The nanobody covers a patch of an archaeal methylated-DNA--protein-cysteine methyltransferase, a DNA repair enzyme. Helices and loops meet here, setting hydrophobic side chains among lysines and glutamates.

Target sequence: MGKLKYSTLKEITYTLLQLVPIGKVTTYKLLSEIVGKSPRLIGKVLAENKEIIVIPCHRVIKHSGDIGGYSLGIEFKKKLLEIEGLKICKIGNKLVVSKKNIVNLKEILELR

Starting nanobody: EVQLVESGGGLVQAGGSLRLSCVASGIIIKNNLLAWYRQPPGNERDWVATIVEDDTFYADSVKGRFTVSRDNAKNTLYLQMNSLEPEDTATYYCWDTRARIWGQGTLVTVSS

This is the structural model for those sequences.
Amino acid sequence: MGKLKYSTLKEITYTLLQLVPIGKVTTYKLLSEIVGKSPRLIGKVLAENKEIIVIPCHRVIKHSGDIGGYSLGIEFKKKLLEIEGLKICKIGNKLVVSKKNIVNLKEILELR
Amino acid sequence: EVQLVESGGGLVQAGGSLRLSCVASGIIIKNNLLAWYRQPPGNERDWVATIVEDDTFYADSVKGRFTVSRDNAKNTLYLQMNSLEPEDTATYYCWDTRARIWGQGTLVTVSS
């Protein structure tokens, strides 16, 4: 797979995101591991999402539980996650959800 | 049998206005996250606007021209589109996050 088209990478990533149910999240790290690309490239793919909410890039957070940034602003991401049932706490300057909300996409896909 | 039915599309000259409606049946849309998307001919579907509780969010391309609102008594989502441009030509769809379904769409054509 030395020449995977970028458009195909986007389709794969967006398809994986749609496995994350309302009220749950995944991480840049998990997506990076499944797709086999850097978390930075995953972040770029998520920022290019035109069908926001339907393709739930707002459900991608940092492994620490920090909800991180969002192309339309962190307040919009916070609102989306809260309406989906996640409890978000402010810890220092970070907005954080419990790690218990992280779906293990590898287990869903039965990888390893 | 949950349904979302979009209406109000049509042919309008640049600078004109249209009001789109999305009537929901089989679900109650009160307090749901509701959104409008559009699909220009030959292109991918793009997000347009979201309403959740009393908060509204808009794509940059429509800010100041489009207004999303809802009437909970009529179980209906609205999109008021002003100052229409040819680039607004698209099929417009509504989306309800809880139901996770699309309507059939309503076509808006803006002539120059």
């Amino acid at each position: 797979m030395g020449k995977l088209k970028y458009s195909t990478l986007k389709e794969i990533t967006y398809t994986l995101l749609q496995l994350v149910p309302i009220g749950k999240v995944t991480t840049y790290k998990l997506l990076s591991e499944i797709v086999g690309k850097s978390p930075r490239l995953i972040g770029k793919v998520l920022a290019e999402n035109k069908e926001i909410i339907v393709i739930p890039c707002h459900r991608v957070i940092k492994h620490s539980g920090d909800i991180g940034g969002y192309s339309l602003g962190i307040e919009f991401k916070k609102k989306l996650l809260e309406i989906e049932g996640l409890k978000i706490c402010k810890i220092g300057n970070k907005l954080v959800v419990s790690k218990k909300n992280i779906v293990n996409l590898k287990e869903i896909l039965e990888l390893r | 049998e949950v349904q979302l039915v979009e209406s109000g599309g049509g042919l309008v000259q640049a600078g004109g206005s249209l009001r789109l409606s999305c009537v929901a049946s089989g679900i109650i849309i009160k307090n749901n996250l509701l959104a409008w998307y559009r699909q220009p001919p030959g292109n991918e579907r793009d997000w347009v606007a979201t309403i959740v509780e009393d908060d509204t969010f808009y794509a940059d391309s429509v800010k100041g021209r489009f207004t999303v609102s809802r009437d909970n008594a009529k179980n209906t989502l609205y999109l008021q589109m002003n100052s229409l441009e040819p680039e607004d030509t698209a099929t417009y769809y509504c989306w309800d996050t809880r139901a996770r379904i699309w309507g059939q769409g309503t076509l808006v054509t803006v002539s120059s």

All structures and changes in binding described here are computational predictions, not laboratory measurements. Numbering is sequential along each chain rather than by an antibody scheme. Every mutation is in the nanobody, and each mutant is compared with the best design so far, initially the starting sequence, which has no reliable placement on the target.

## Tryptophan in CDR1, leucine in CDR2

What do Leu33Trp and Phe57Leu do together, when neither original residue has known contacts? They give a poorer predicted binder and are dropped. The placement stays uncertain, so contacts offer no explanation.

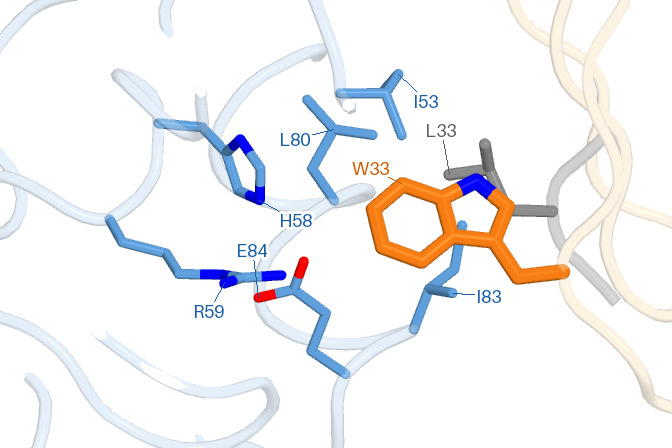
Leu33Trp near target Ile53, Leu80, Ile83 and Glu84, with the old side chain gray, the new one orange and target residues blue. The close-ups each come from a single predicted structure, whose polar contacts are dashed; the text counts only contacts that most of the models share.

## Isoleucine at 55

How does Asp55Ile fare, replacing a CDR2 aspartate whose partners are unknown? This mutant is a poorer predicted binder. Losing the charge may matter, but the binding mode is too uncertain to tell.

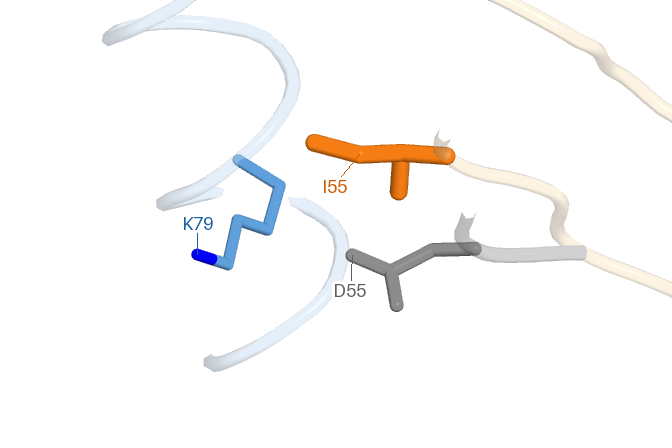
Asp55Ile near target Lys79.

## Leucine at 57

What about Phe57Leu alone, with the phenylalanine's contacts still undefined? A poorer predicted binder results. No dependable arrangement emerges, though the result hints that the ring is useful.

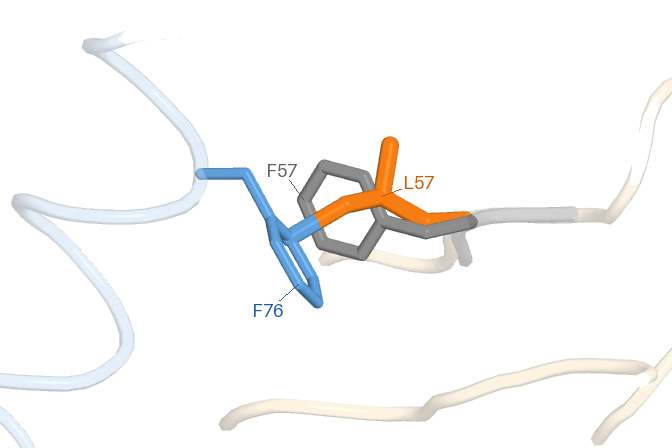
Phe57Leu near target Phe76.

## Phenylalanine at 33, isoleucine at 57

What if Leu33Phe and Phe57Ile move the ring from CDR2 to CDR1, two sites without established contacts? The pair makes a poorer predicted binder, again with no settled position to explain why.

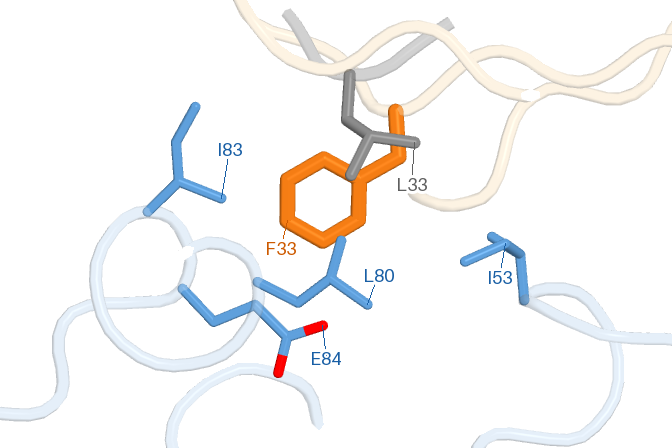
Leu33Phe near target Ile53, Leu80, Ile83 and Glu84.

## Asparagines in CDR1 and CDR3

What follows from Ile28Asn and Thr97Asn, at two more sites with unknown partners? The mutant is a better predicted binder, and both mutations are carried forward. The nanobody now takes a defined position, with Asn97 against target Ile53 and Asn28 making no consistent contact. This suggests a direct role for Asn97, but the two effects cannot be separated.

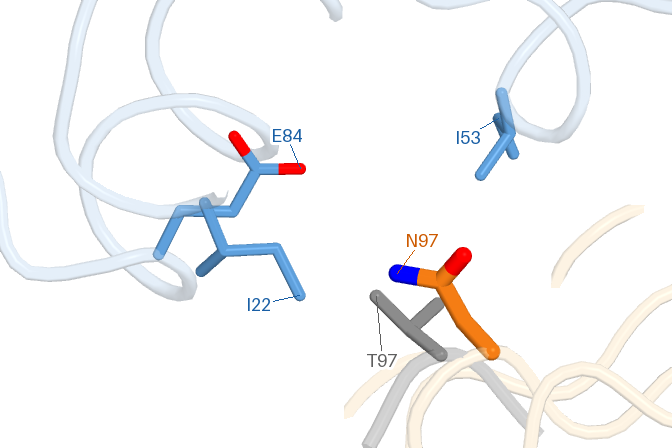
Thr97Asn near target Ile22, Ile53 and Glu84.

## Phenylalanine at 33

Leu33 rests on target Ile53, so what does Leu33Phe do? It yields a much poorer predicted binder, whose placement is no longer reliable. A rigid ring probably fits badly where the branched leucine sits.

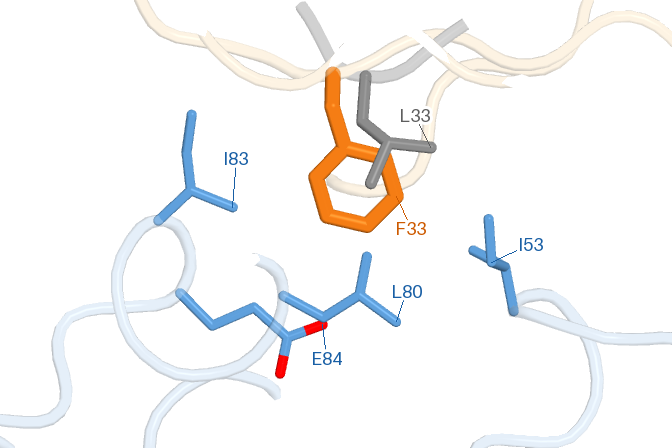
Leu33Phe beside target Ile53, Leu80, Ile83 and Glu84.

## Histidine at 33

How does the smaller ring of Leu33His fare at that same contact with target Ile53? This too is a much poorer predicted binder, without a defined position. Since polar and nonpolar rings both do badly, leucine's shape probably matters.

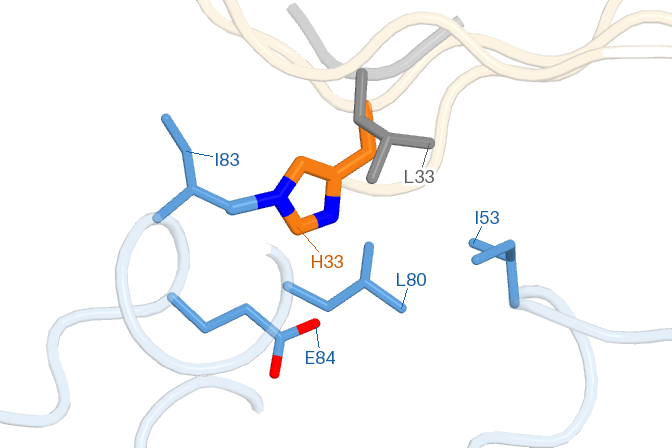
Leu33His beside target Ile53, Leu80, Ile83 and Glu84.

## Alanine at 53, serine at 55

What happens with Glu53Ala and Asp55Ser? Both acids form salt bridges with target Lys79, and Glu53 also touches target Ile83. The mutant is a poorer predicted binder and its placement becomes uncertain, plausibly because neither replacement can balance the lysine's charge.

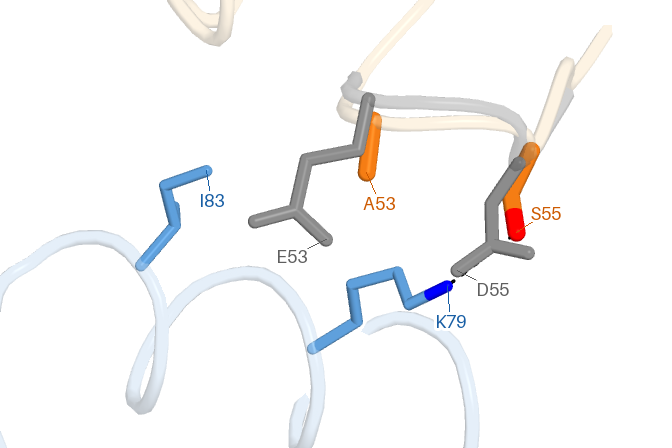
Glu53Ala and Asp55Ser near target Lys79 and Ile83.

## Leucine at 57, alanine at 97

What comes of combining Phe57Leu with Asn97Ala? Phe57 lies against target Phe76 and Lys79, and Asn97 against target Ile53. Shrinking both produces a much poorer predicted binder with no dependable binding mode. Packing is probably lost, though each mutation's share is unknown.

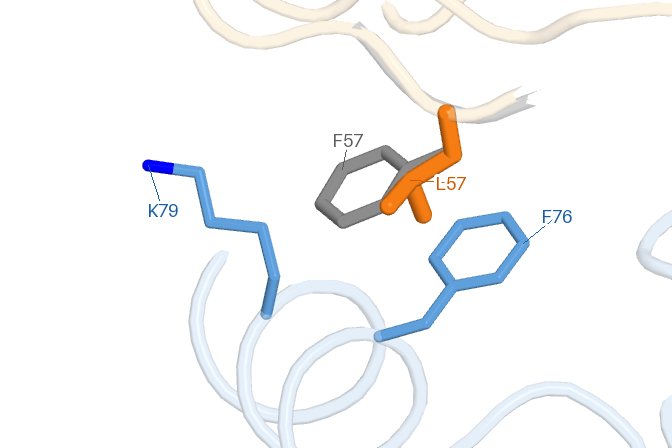
Phe57Leu near target Phe76 and Lys79, with the two designs overlaid.

## Lysine at 53, leucine at 57

And if Glu53Lys accompanies Phe57Leu? Glu53 contacts target Lys79 and Ile83, while Phe57 contacts target Phe76 and Lys79. The mutant is an about equally good predicted binder and is not kept.

Lys53 finds no lasting partner, and the nanobody shifts. Leu57 touches target Phe76, Lys79, Leu80 and Ile83, Leu33 reaches target Ile22 and Glu84, and Tyr37 hydrogen-bonds to the backbone of target Val54. Framework contacts with target Glu51 and Leu72 disappear, so gains may simply offset losses.

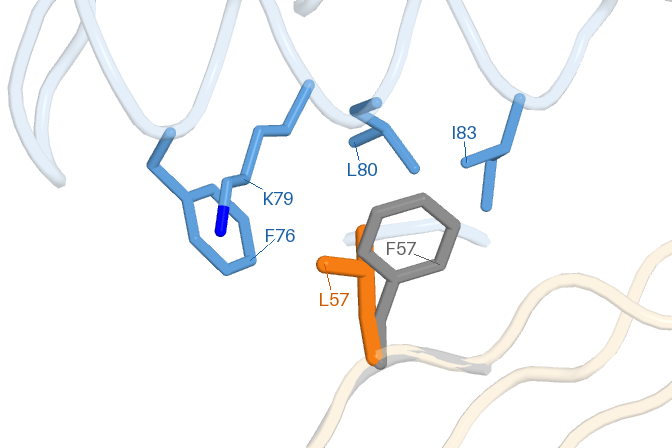
Phe57Leu near target Phe76, Lys79, Leu80 and Ile83, with the two designs overlaid.

## Tryptophan at 55, methionine at 57

What do Asp55Trp and Phe57Met do where the aspartate pairs with target Lys79 and the ring touches target Phe76 and Lys79? They make a poorer predicted binder. Trp55 lies against both target residues, and Met57 against Phe76 only. Both salt bridges to the lysine vanish, including that of Glu53, along with contacts from Thr50 and Val52. The added bulk apparently does not compensate.

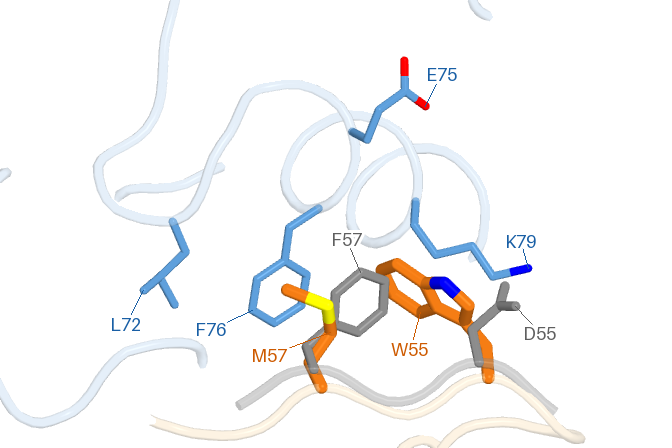
Asp55Trp and Phe57Met near target Leu72, Glu75, Phe76 and Lys79.

## Tyrosine at 57

What does Phe57Tyr do, adding a hydroxyl to the ring that meets target Phe76 and Lys79? It gives a better predicted binder and is carried forward. Tyr57 touches the same two residues, so the contacts do not explain the gain.

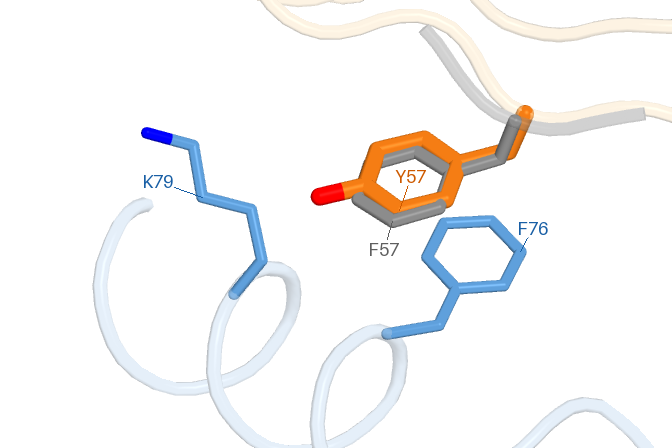
Phe57Tyr beside target Phe76 and Lys79.

## Isoleucine at 52

How does Val52Ile affect a CDR2 residue that sits against target Lys79 and Ile83? A better predicted binder results, and the mutation stays. The isoleucine keeps both partners, while Asn97 gains a hydrogen bond to target Glu84. The extra carbon may seat the nanobody more snugly on the helix.

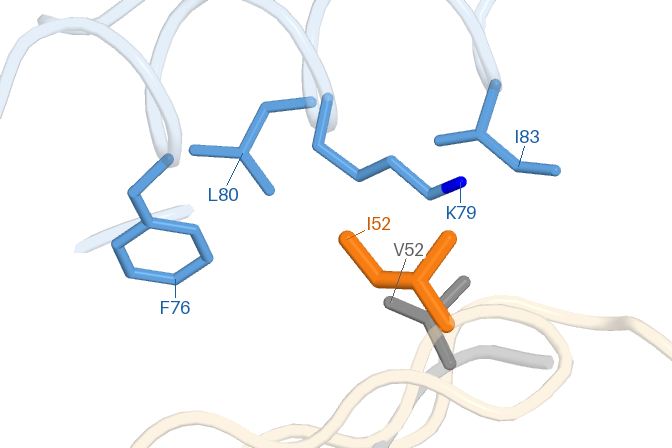
Val52Ile beside target Phe76, Lys79, Leu80 and Ile83.

## Serine at 54, phenylalanine at 98

What about Asp54Ser with Arg98Phe? Asp54 has no regular partner, and Arg98 in CDR3 only grazes target Ile22. This mutant is a better predicted binder and becomes the best design so far. Ser54 also lacks a steady contact, but Phe98 settles against target Ile22 and Ile83. Covering these hydrophobic residues is the likely benefit, although the serine may contribute.

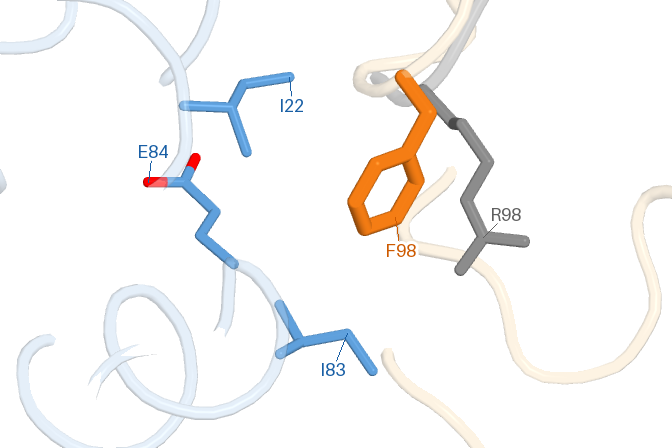
Arg98Phe near target Ile22, Ile83 and Glu84.

## Position 57 revisited

What does Tyr57Leu do, now that the tyrosine leans on target Phe76 alone? It leaves a much poorer predicted binder. Leu57 touches target Leu72 and Phe76, but framework residues Arg45, Asp46 and Trp47 lose their packing against target Glu51, Lys50 and Phe76, respectively. The ring seems to help hold this orientation, as leucine has broken even only in a shifted one.

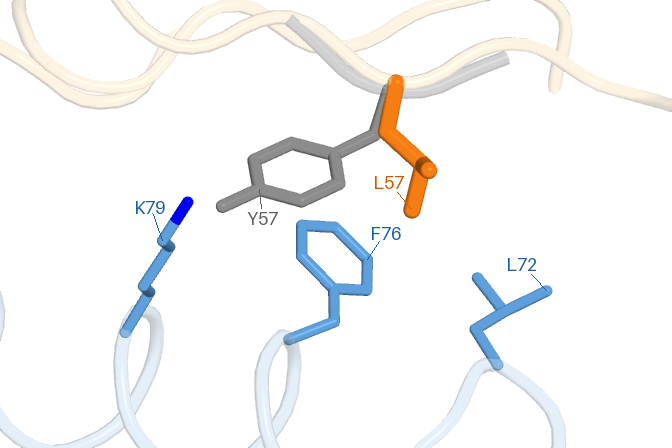
Tyr57Leu beside target Leu72, Phe76 and Lys79.

## Isoleucine at 50, phenylalanine at 95

How do Thr50Ile and Trp95Phe fare? Thr50 in CDR2 touches target Ile53 and Phe76, and Trp95 in CDR3 touches target Val54. Together the mutations give a poorer predicted binder.

Ile50 now meets target Ile52 and Ile53. Phe95 stays on target Val54, where Arg100 adds packing and a hydrogen bond to the backbone. However, both position 50 and Trp47 lose contact with target Phe76, which may outweigh those additions.

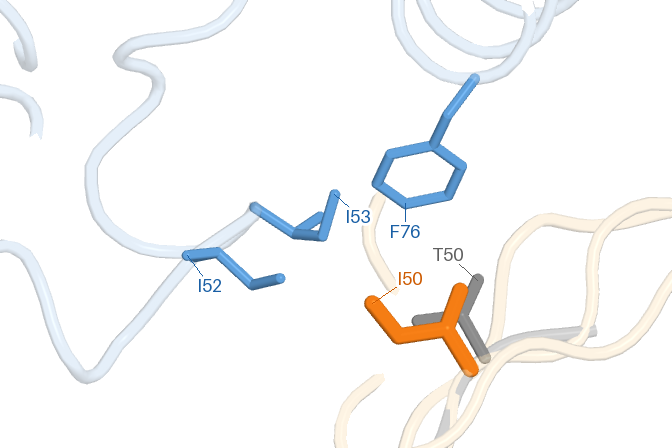
Thr50Ile near target Ile52, Ile53 and Phe76.

## Aspartate at 98

What happens when Phe98Asp replaces the ring lying on target Ile22 and Ile83? The mutant is a much poorer predicted binder and cannot be placed reliably. A short, charged side chain probably covers the isoleucines poorly and may be repelled by nearby target Glu84.

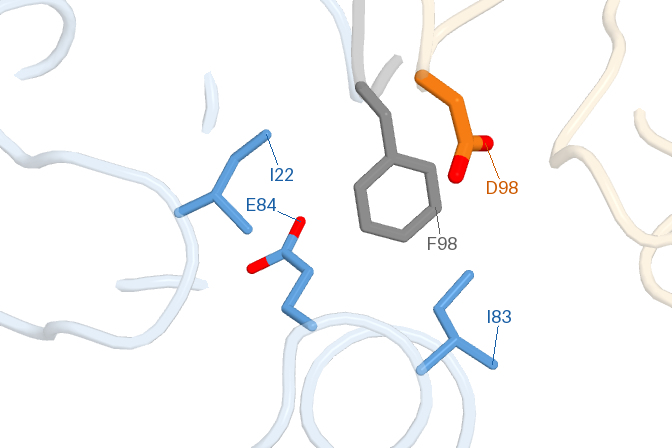
Phe98Asp near target Ile22, Ile83 and Glu84.

## Lysine at 31

What does Asn31Lys change at a CDR1 residue that just brushes target Ile83? The mutant is neither a clearly better nor a clearly poorer predicted binder, and Asn31 stays. The lysine's contact is equally faint, though Glu53 slips off target Ile83. The position is probably too peripheral to matter much.

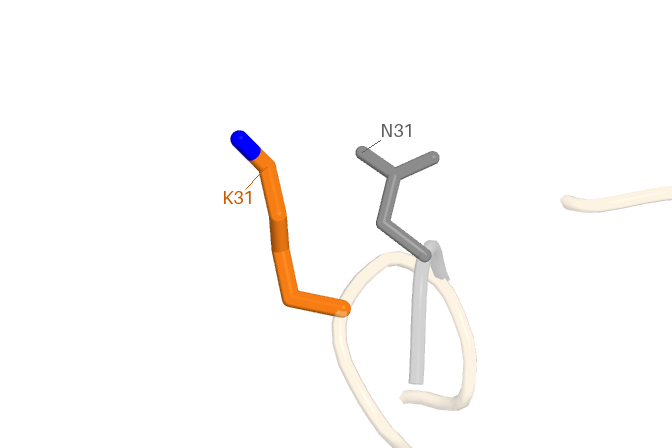
Asn31Lys, with no target residue close enough to be drawn.

## Leucine at 52

What difference does Ile52Leu make, given that the isoleucine by now touches target Phe76, Lys79, Leu80 and Ile83? The isomer is a poorer predicted binder. Leu52 misses target Phe76, and Glu53 loses both its salt bridge to target Lys79 and its contact with target Ile83. Branching near the backbone, which isoleucine shares with valine, may help position the loop.

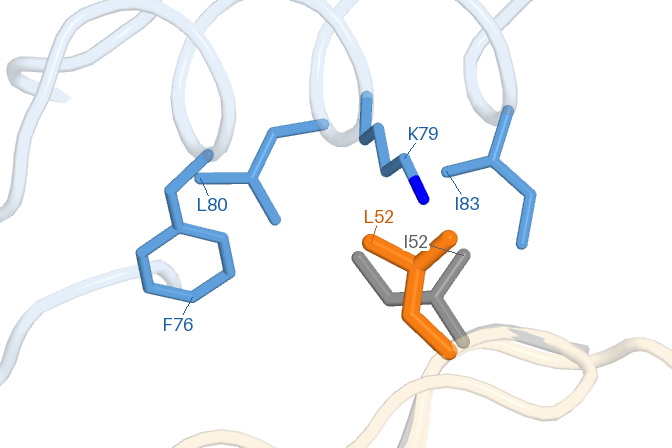
Ile52Leu beside target Phe76, Lys79, Leu80 and Ile83.

## What this target asks of a binder

The best design overall carries Ile28Asn, Val52Ile, Asp54Ser, Phe57Tyr, Thr97Asn and Arg98Phe. It is a far better predicted binder than the start, with a confidently modelled interface.

Final nanobody: EVQLVESGGGLVQAGGSLRLSCVASGINIKNNLLAWYRQPPGNERDWVATIIESDTYYADSVKGRFTVSRDNAKNTLYLQMNSLEPEDTATYYCWDNFARIWGQGTLVTVSS

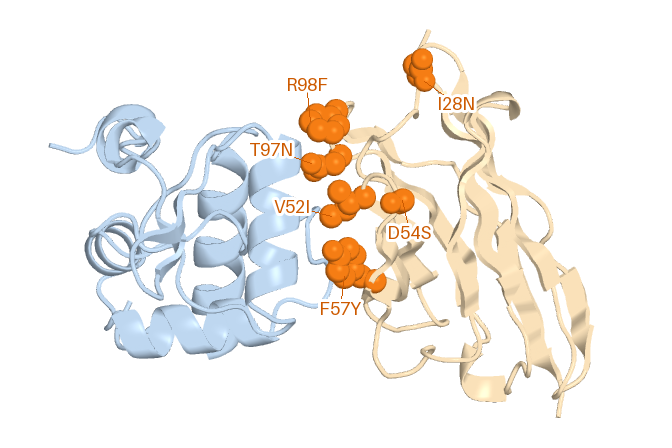
The whole final complex, with the target pale blue, the nanobody pale orange and side chains that differ from the start as orange spheres.

The predictions favor closely fitted hydrophobic side chains: leucine at 33 against target Ile53, Leu80 and Ile83, and isoleucine at 52 along the helix from target Phe76 to Ile83. They favor aromatic rings at 57, preferably tyrosine, against target Phe76, and at 98 over target Ile22 and Ile83.

Around this core, Glu53 and Asp55 pair with target Lys79, and Asn97 touches target Ile53 and hydrogen-bonds to target Glu84. Thr50 meets target Ile53 and Phe76, while Trp95 covers target Val54. The framework, never mutated here, also takes part: Tyr37, Arg45, Asp46, Trp47 and Trp102 line the target loop from Lys50 to Val54.

The predictions argue against rings at 33, leucine at 52, aspartate at 98 and removing both acids beside target Lys79. They also generally disfavor giving up the ring at 57. Extra hydrophobicity alone is not enough, and shape appears to matter just as much.